# Nanobody mutations against PqqD

The target is the bacterial pyrroloquinoline quinone biosynthesis peptide chaperone PqqD: MPDTSATWRPRLASKARLRWDNVEKRHMLVFPEAALLLNETAAEILKLCDGERTVEEIVNTLAHQFVGTDRTLMAEEVMDLLTRIRTRGLLET

Starting nanobody, numbered sequentially along its chain: QVQLVESGGALVQPGGSLRLSCAASGFTLRNAVVRWYRQAPGKEREWVAGMIVRSGTTSYEDSVKGRFTISRDDARNTVYLQMNSLKPEDTAVYYCNVEDHFLYWGQGTQVTVSS

Folding the sequences together gives this model.
């Protein structure tokens, strides 16, 4: 497959929502089958998954937001998260 | 199915040893941070120890340094907490917390240190 980081504009599936959890003080990804507690970086990634930004743009935004983070490692983290939630059907196709 | 199962809690005498296990299925711990927390009756849950699994880097709360050791078995997708020189103050429910993109909590395992 060609490199999708420059062309793919991920969007959360309509059935999935971000919600704040007061007990764990973390965001959750909520969908009909379950709710997944998110780490801080995953929550910020998913807030940017609105179909308006490429993966590359998401990585650039987060690398500036989280000063001191290696951009290459951020890109790997973003792609891994997106792959895992796509596998669960939580991204628009 | 994603699961996180703690085991190994027991009743032991002061000075005894226990090994707790935190086994993951449905995802790999290789890219995760594993933390042990404990909660004694009437107290808030407190951090005890942690490991960045990929690097093997470990850290410990001061009161357990030198007595507790965190280790991993990559083949079994499991992280351990070896607890030596146990004291009554170590009595608590011990929880495994695993963080990759998501946070997972185990159900806890009871450790009781008593004469």

All structures and binding outcomes here are computed predictions, not measurements.

## Y104F

Tyr104, in the nanobody's CDR3, hydrogen-bonds to target Arg84. With phenylalanine here, predicted binding is essentially unchanged. The ring only grazes target Leu36, and both the Arg84 bond and one from binder His101 to the target's Leu81 backbone disappear, so neither seems essential. The starting design remains the template, the best design so far.

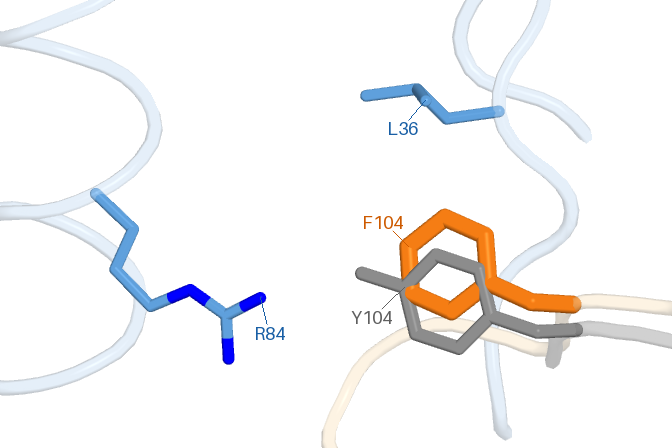
Y104F beside target Leu36 and Arg84, with the old side chain gray, the new one orange and target residues blue. The close-ups each come from a single predicted structure, whose polar contacts are dashed; the text counts only contacts that most of the models share.

## H101F

CDR3 His101 lies against target Glu77, Asp80, Leu81 and Arg84, hydrogen-bonding to Asp80 and the backbones of Asn39 and Leu81. The candidate is predicted to bind about as well, and the template stays. Phenylalanine keeps the packing and the Asn39 bond and reaches target Ala42, while binder Arg35 ends up near the like-charged target Arg26. Extra packing may offset the lost polar bonds.

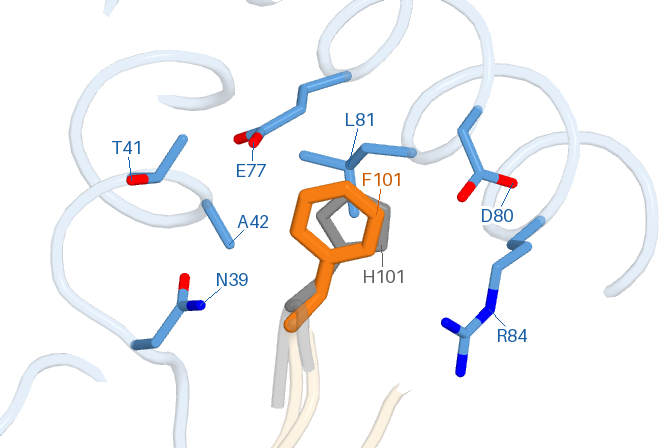
H101F among target Asn39, Ala42, Glu77, Asp80, Leu81 and Arg84.

## E99N/L103S

In CDR3, Glu99 forms a salt bridge with target Arg26 and touches Asn39. Leu103 rests against target Arg26 and Leu37, sharing a backbone hydrogen bond with the latter. Predicted binding is sharply reduced, and no reliable complex emerges. Losing the charge, the nonpolar bulk or both could be responsible.

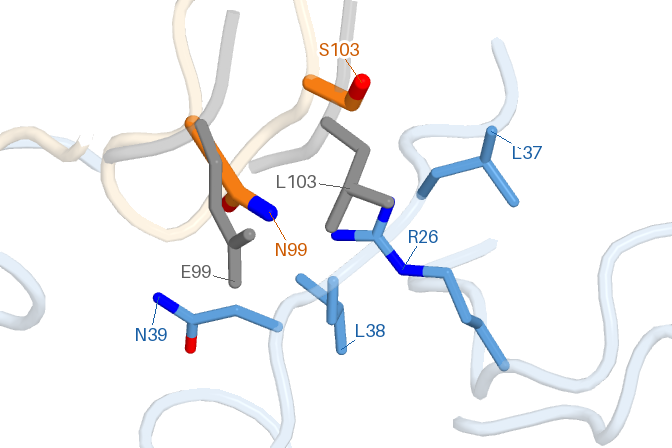
E99N/L103S with target Arg26, Leu37, Leu38 and Asn39.

## F102I

CDR3 Phe102 nestles among target Leu36, Leu38, Leu81 and Arg84. The isoleucine candidate is predicted to bind much more weakly and cannot be placed with confidence. A shorter, branched side chain probably cannot fill this largely hydrophobic pocket as the ring does.

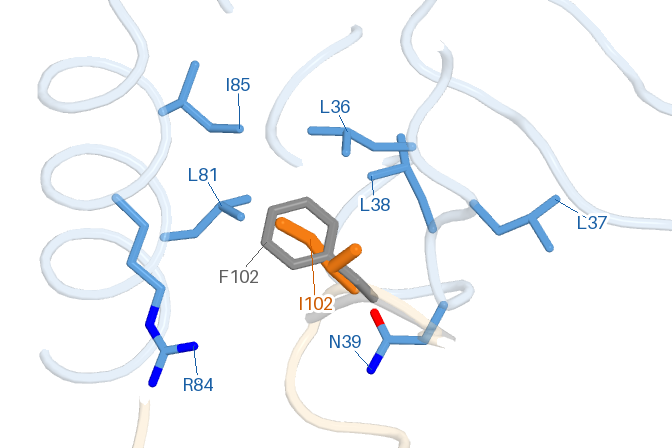
F102I among target Leu36, Leu38, Leu81, Arg84 and Ile85.

## E99R/F102E

This candidate reverses the charge of Glu99, the partner of target Arg26, and puts an acid in place of Phe102 among the target's leucines. Predicted binding is greatly reduced, leaving the pose uncertain. Repulsion from Arg26 and burial of a charge are both plausible causes.

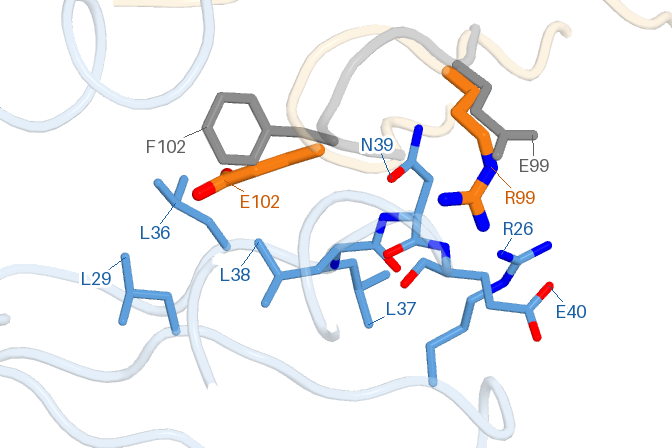
E99R/F102E laid onto the template's pose, near target Arg26, Leu36, Leu38 and Asn39.

## L103H

Histidine replaces Leu103, which contacts target Arg26 and Leu37. The candidate is predicted to bind more weakly, with no dependable pose. A flat, polar ring likely fits this surface less well than an aliphatic side chain.

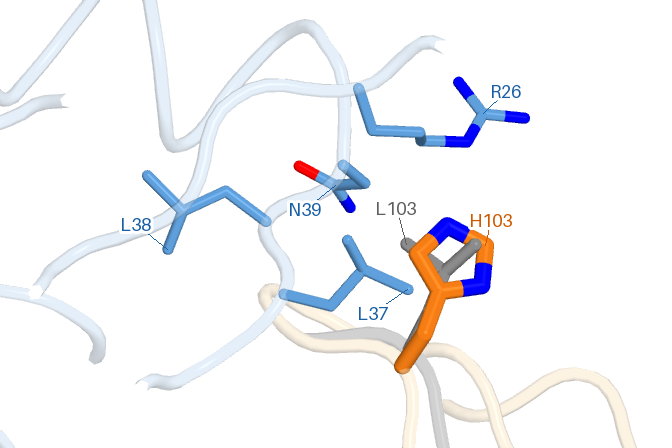
L103H beside target Arg26, Leu37, Leu38 and Asn39.

## L103D

Aspartate takes the same leucine's place against target Arg26 and Leu37. Predicted binding is strongly reduced, and the complex is too uncertain to read. Although an acid could in principle pair with Arg26, nonpolar contact appears to matter more here.

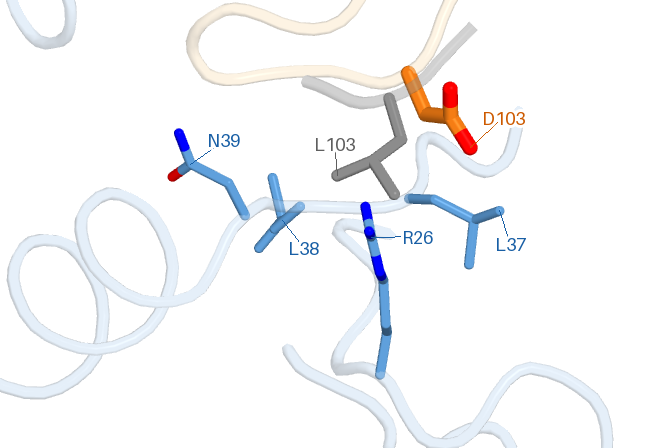
L103D beside target Arg26, Leu37, Leu38 and Asn39.

## E99Q

Glutamine keeps the shape of Glu99, which meets target Arg26 and Asn39, but removes its charge. Predicted binding is reduced, and no trustworthy pose results. Since little else differs, the negative charge probably contributes.

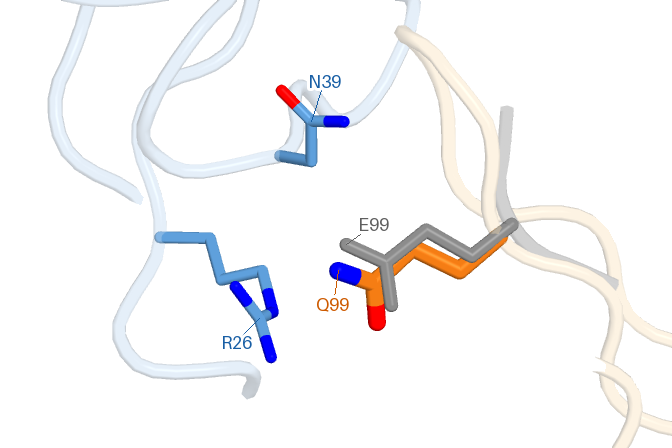
E99Q near target Arg26 and Asn39.

## F102L

Leucine replaces the Phe102 ring that sits among target Leu36, Leu38, Leu81 and Arg84. This candidate is predicted to bind far more weakly and has no reliable placement. Together with F102I, it suggests that the pocket needs the ring's size or flatness as well as hydrophobicity.

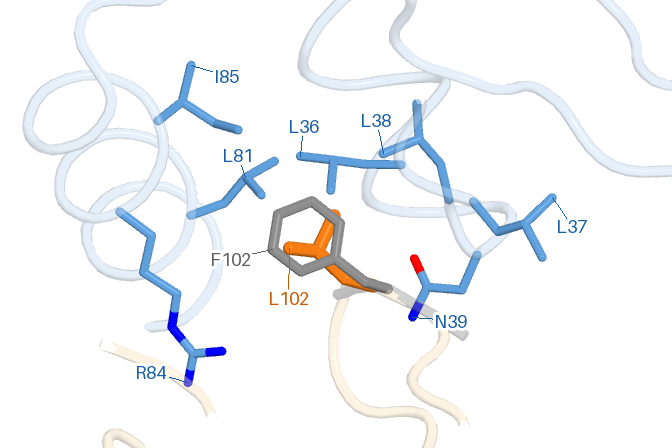
F102L among target Leu36, Leu38, Leu81, Arg84 and Ile85.

## F102R/L103H

Both Phe102, in the target's leucine-lined pocket, and Leu103, against target Arg26 and Leu37, become polar. Predicted binding is heavily reduced, without a credible complex. L103H is already unfavorable alone, and a positive charge near target Arg84 probably adds to the cost.

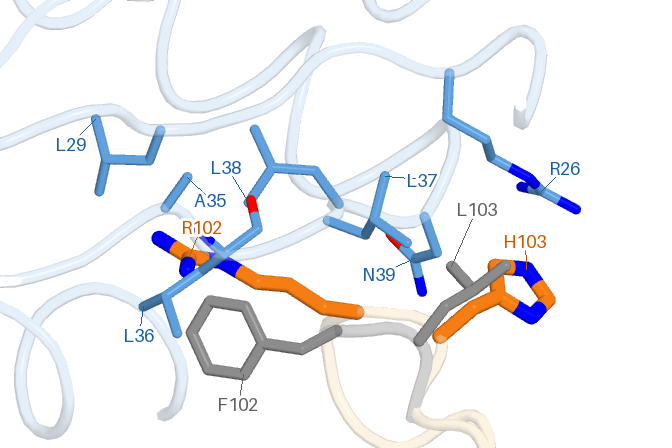
F102R/L103H laid onto the template's pose, near target Arg26, Leu36, Leu37 and Leu38.

## V53K

Val53, in CDR2, makes no consistent contact with the target. With lysine here, the candidate is predicted to bind more tightly and becomes the template. Lys53 makes no lasting contact either, and binder Tyr104 loses its hydrogen bond to target Arg84, so the contacts do not explain the gain.

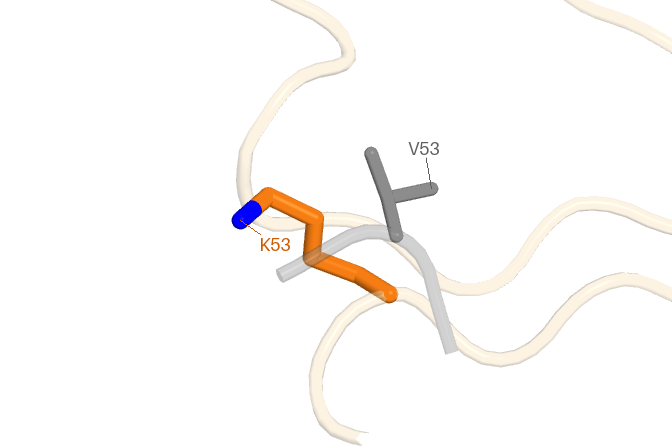
V53K, with no target residue close enough to be drawn.

## L103I

In the new template, Leu103 touches target Arg26, Leu37, Leu38 and Asn39 and keeps its backbone bond to Leu37. Isoleucine improves predicted binding and is carried forward. Its contacts are the same, but branching near the backbone may favor the extended shape that pairs with the target's strand at Leu37.

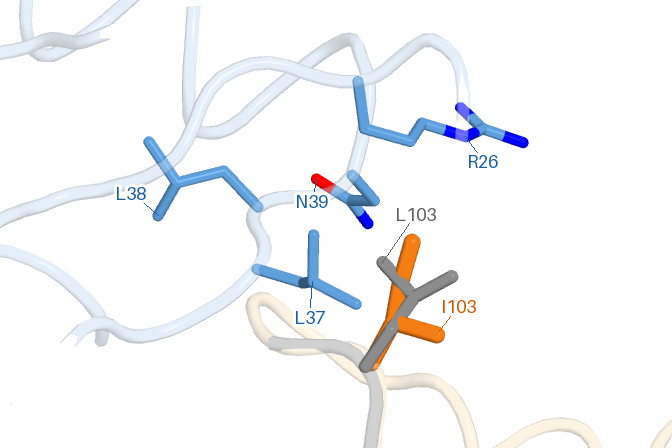
L103I against target Arg26, Leu37, Leu38 and Asn39.

## R54L/I103W

CDR2 Arg54 leans against target Leu73, while Ile103 covers target Arg26 and Leu37 through Asn39. The candidate is predicted to bind more weakly, so the template is kept. Leu54 has no stable contact, and Trp103 retains the Leu37 bond but loses Leu38. Binder Asp100 sits near the like-charged target Asp80, and hydrogen bonds from binder Asp100 to target Asn39 and from binder His101 to target Leu81 vanish. The bulky ring may displace the loop, though either mutation could be responsible.

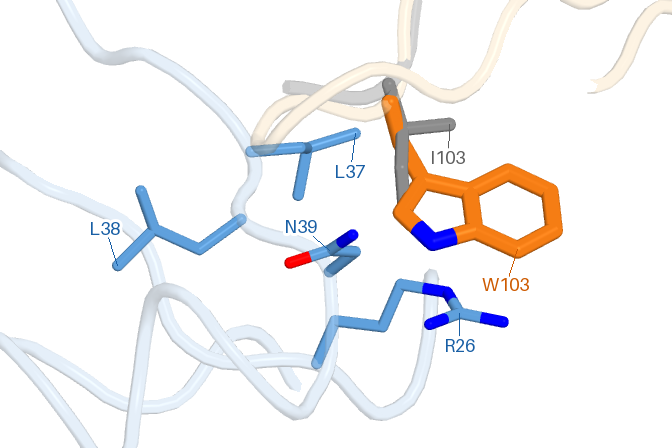
I103W beside target Arg26, Leu37, Leu38 and Asn39.

## E99D/Y104R

By now Glu99 touches only target Asn39, and Tyr104 just brushes target Arg84. Predicted binding is improved, and both mutations enter the template. The shorter Asp99 keeps its negative charge and gains a hydrogen bond to Asn39. Binder Asp100 trades its backbone hydrogen bond to Asn39 for one to Arg84, and binder His101 loses its bond to target Leu81. Arg104 lies near target Arg84 and Arg88, where like charges should repel. The new bonds may outweigh that, but neither mutation is tested alone.

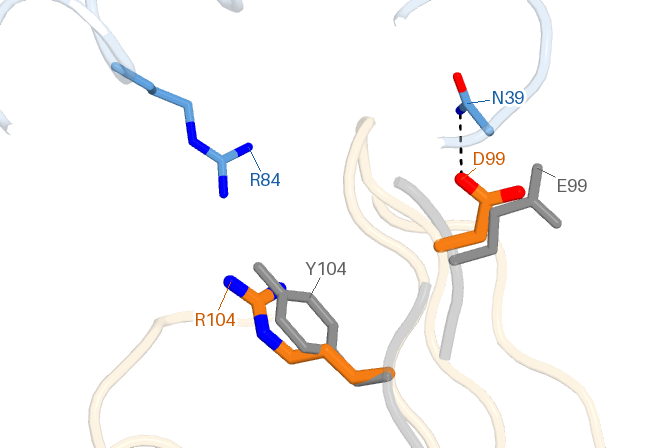
E99D/Y104R with target Asn39 and Arg84.

## H101Y

His101 now hydrogen-bonds to target Asp80 and the Asn39 backbone and touches Glu77, Leu81 and Arg84. The tyrosine candidate is predicted to bind more weakly and is set aside. It keeps both bonds and adds packing against target Ala42 and Asp80, but loses Arg84. Since phenylalanine is tolerated in the starting design, the extra hydroxyl may fit poorly, although the template also differs.

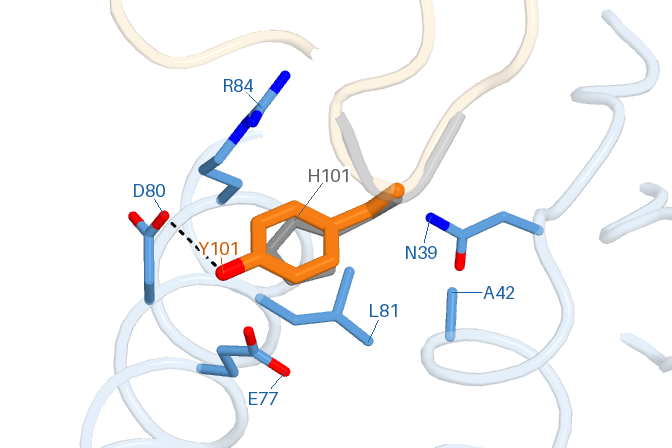
H101Y among target Asn39, Ala42, Glu77, Asp80, Leu81 and Arg84.

## R30K

CDR1 Arg30 forms a salt bridge with target Asp80 while lying near the positive Arg84. Lysine leaves predicted binding about the same, and the template keeps arginine. Lys30 makes no persistent contact, so the lost attraction and lost repulsion may roughly cancel.

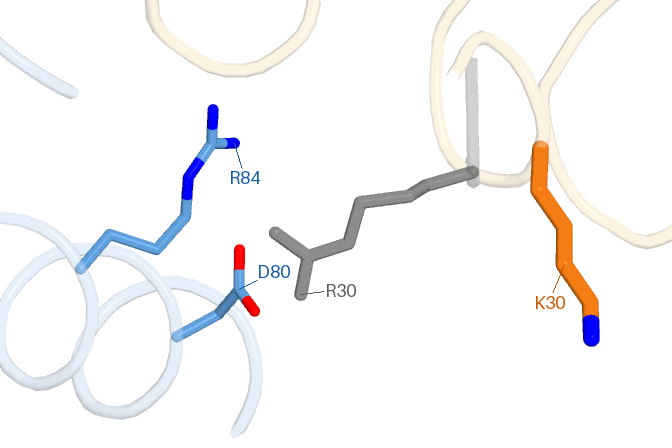
R30K near target Asp80 and Arg84.

## I103K

Lysine replaces Ile103, which lies across target Arg26, Leu37, Leu38 and Asn39. Predicted binding is drastically reduced, and no pose can be trusted. The flexible, positive side chain likely gives up compact packing while bringing a like charge toward Arg26.

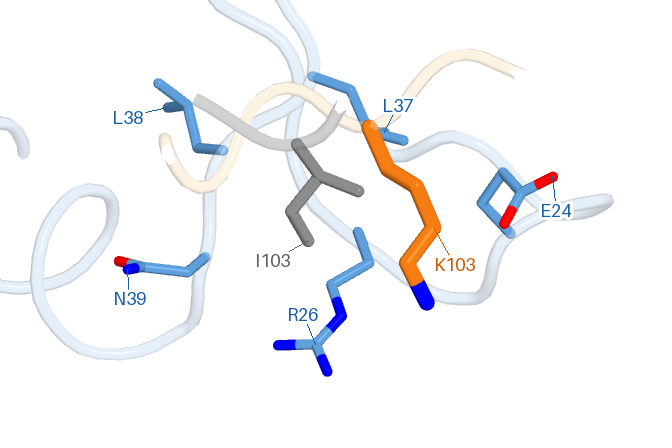
I103K laid onto the template's pose, near target Glu24, Arg26, Leu37, Leu38 and Asn39.

## D100M

CDR3 Asp100 holds target Arg84 through a salt bridge and a backbone hydrogen bond. With methionine, the candidate is predicted to bind much more weakly. Met100 only skims target Asn39 and Arg84, and binder Phe102 and Arg104 are no longer close to Arg84. The acid probably positions that arginine against the phenylalanine ring.

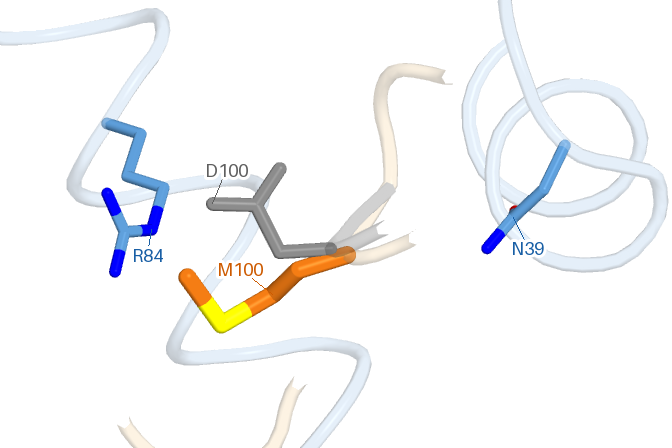
D100M near target Asn39 and Arg84.

## F102M/I103L

Phe102 sits among target Leu36, Leu38, Leu81, Arg84 and Ile85, and Ile103 pairs with target Leu37. Swapping in methionine and the original leucine greatly reduces predicted binding and leaves the pose unresolved. Leucine is workable in earlier templates, so losing the ring is the likelier main cause, though this pair does not isolate it.

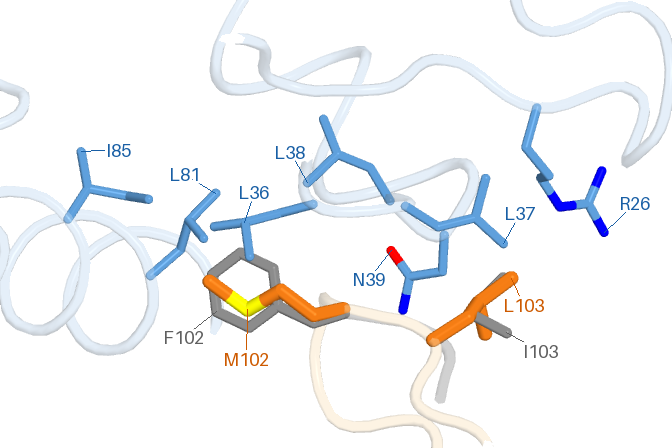
F102M/I103L with target Arg26, Leu36, Leu37, Leu38, Leu81 and Ile85.

## The resulting design and what PqqD favors

The best design carries V53K/E99D/L103I/Y104R. It is predicted to bind much more tightly than the start, with moderate confidence in the modelled interface.

Final sequence: QVQLVESGGALVQPGGSLRLSCAASGFTLRNAVVRWYRQAPGKEREWVAGMIKRSGTTSYEDSVKGRFTISRDDARNTVYLQMNSLKPEDTAVYYCNVDDHFIRWGQGTQVTVSS

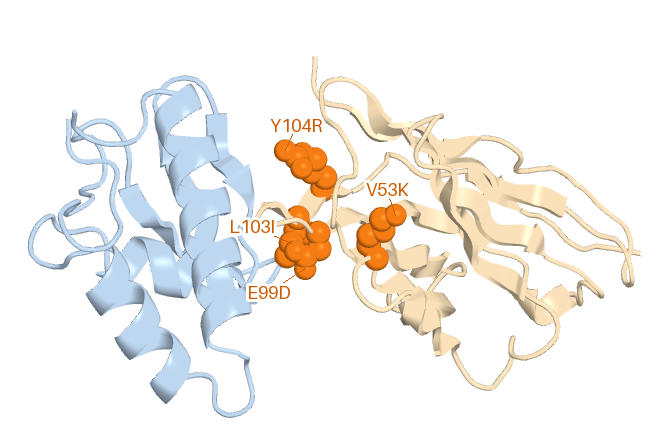
The final complex, with the target pale blue, the nanobody pale orange and side chains that differ from the start as orange spheres.

The predictions favor an interface carried by CDR3, with backbone bonds from binder residues 101 and 103 to target Asn39 and Leu37. At its core, the binder needs phenylalanine at 102 for the leucine-lined pocket, an acid at 100 for target Arg84, and a compact aliphatic residue at 103, preferably isoleucine. Position 99 favors an acid near target Asn39, and 101 suits histidine, with phenylalanine tolerated in the starting design.

The edges appear more permissive. Binder Arg30 and Arg54 form salt bridges with target Asp80 and Glu76, and framework Trp105 hydrogen-bonds to target Glu24, but lysine serves about as well at 30. Position 104 accepts varied side chains, and Lys53 is favored for reasons the contacts do not show.

The predictions argue against replacing the ring at 102 with an aliphatic side chain, putting polar or charged residues at 103, using tyrosine at 101, or removing the negative charge at 99 or 100.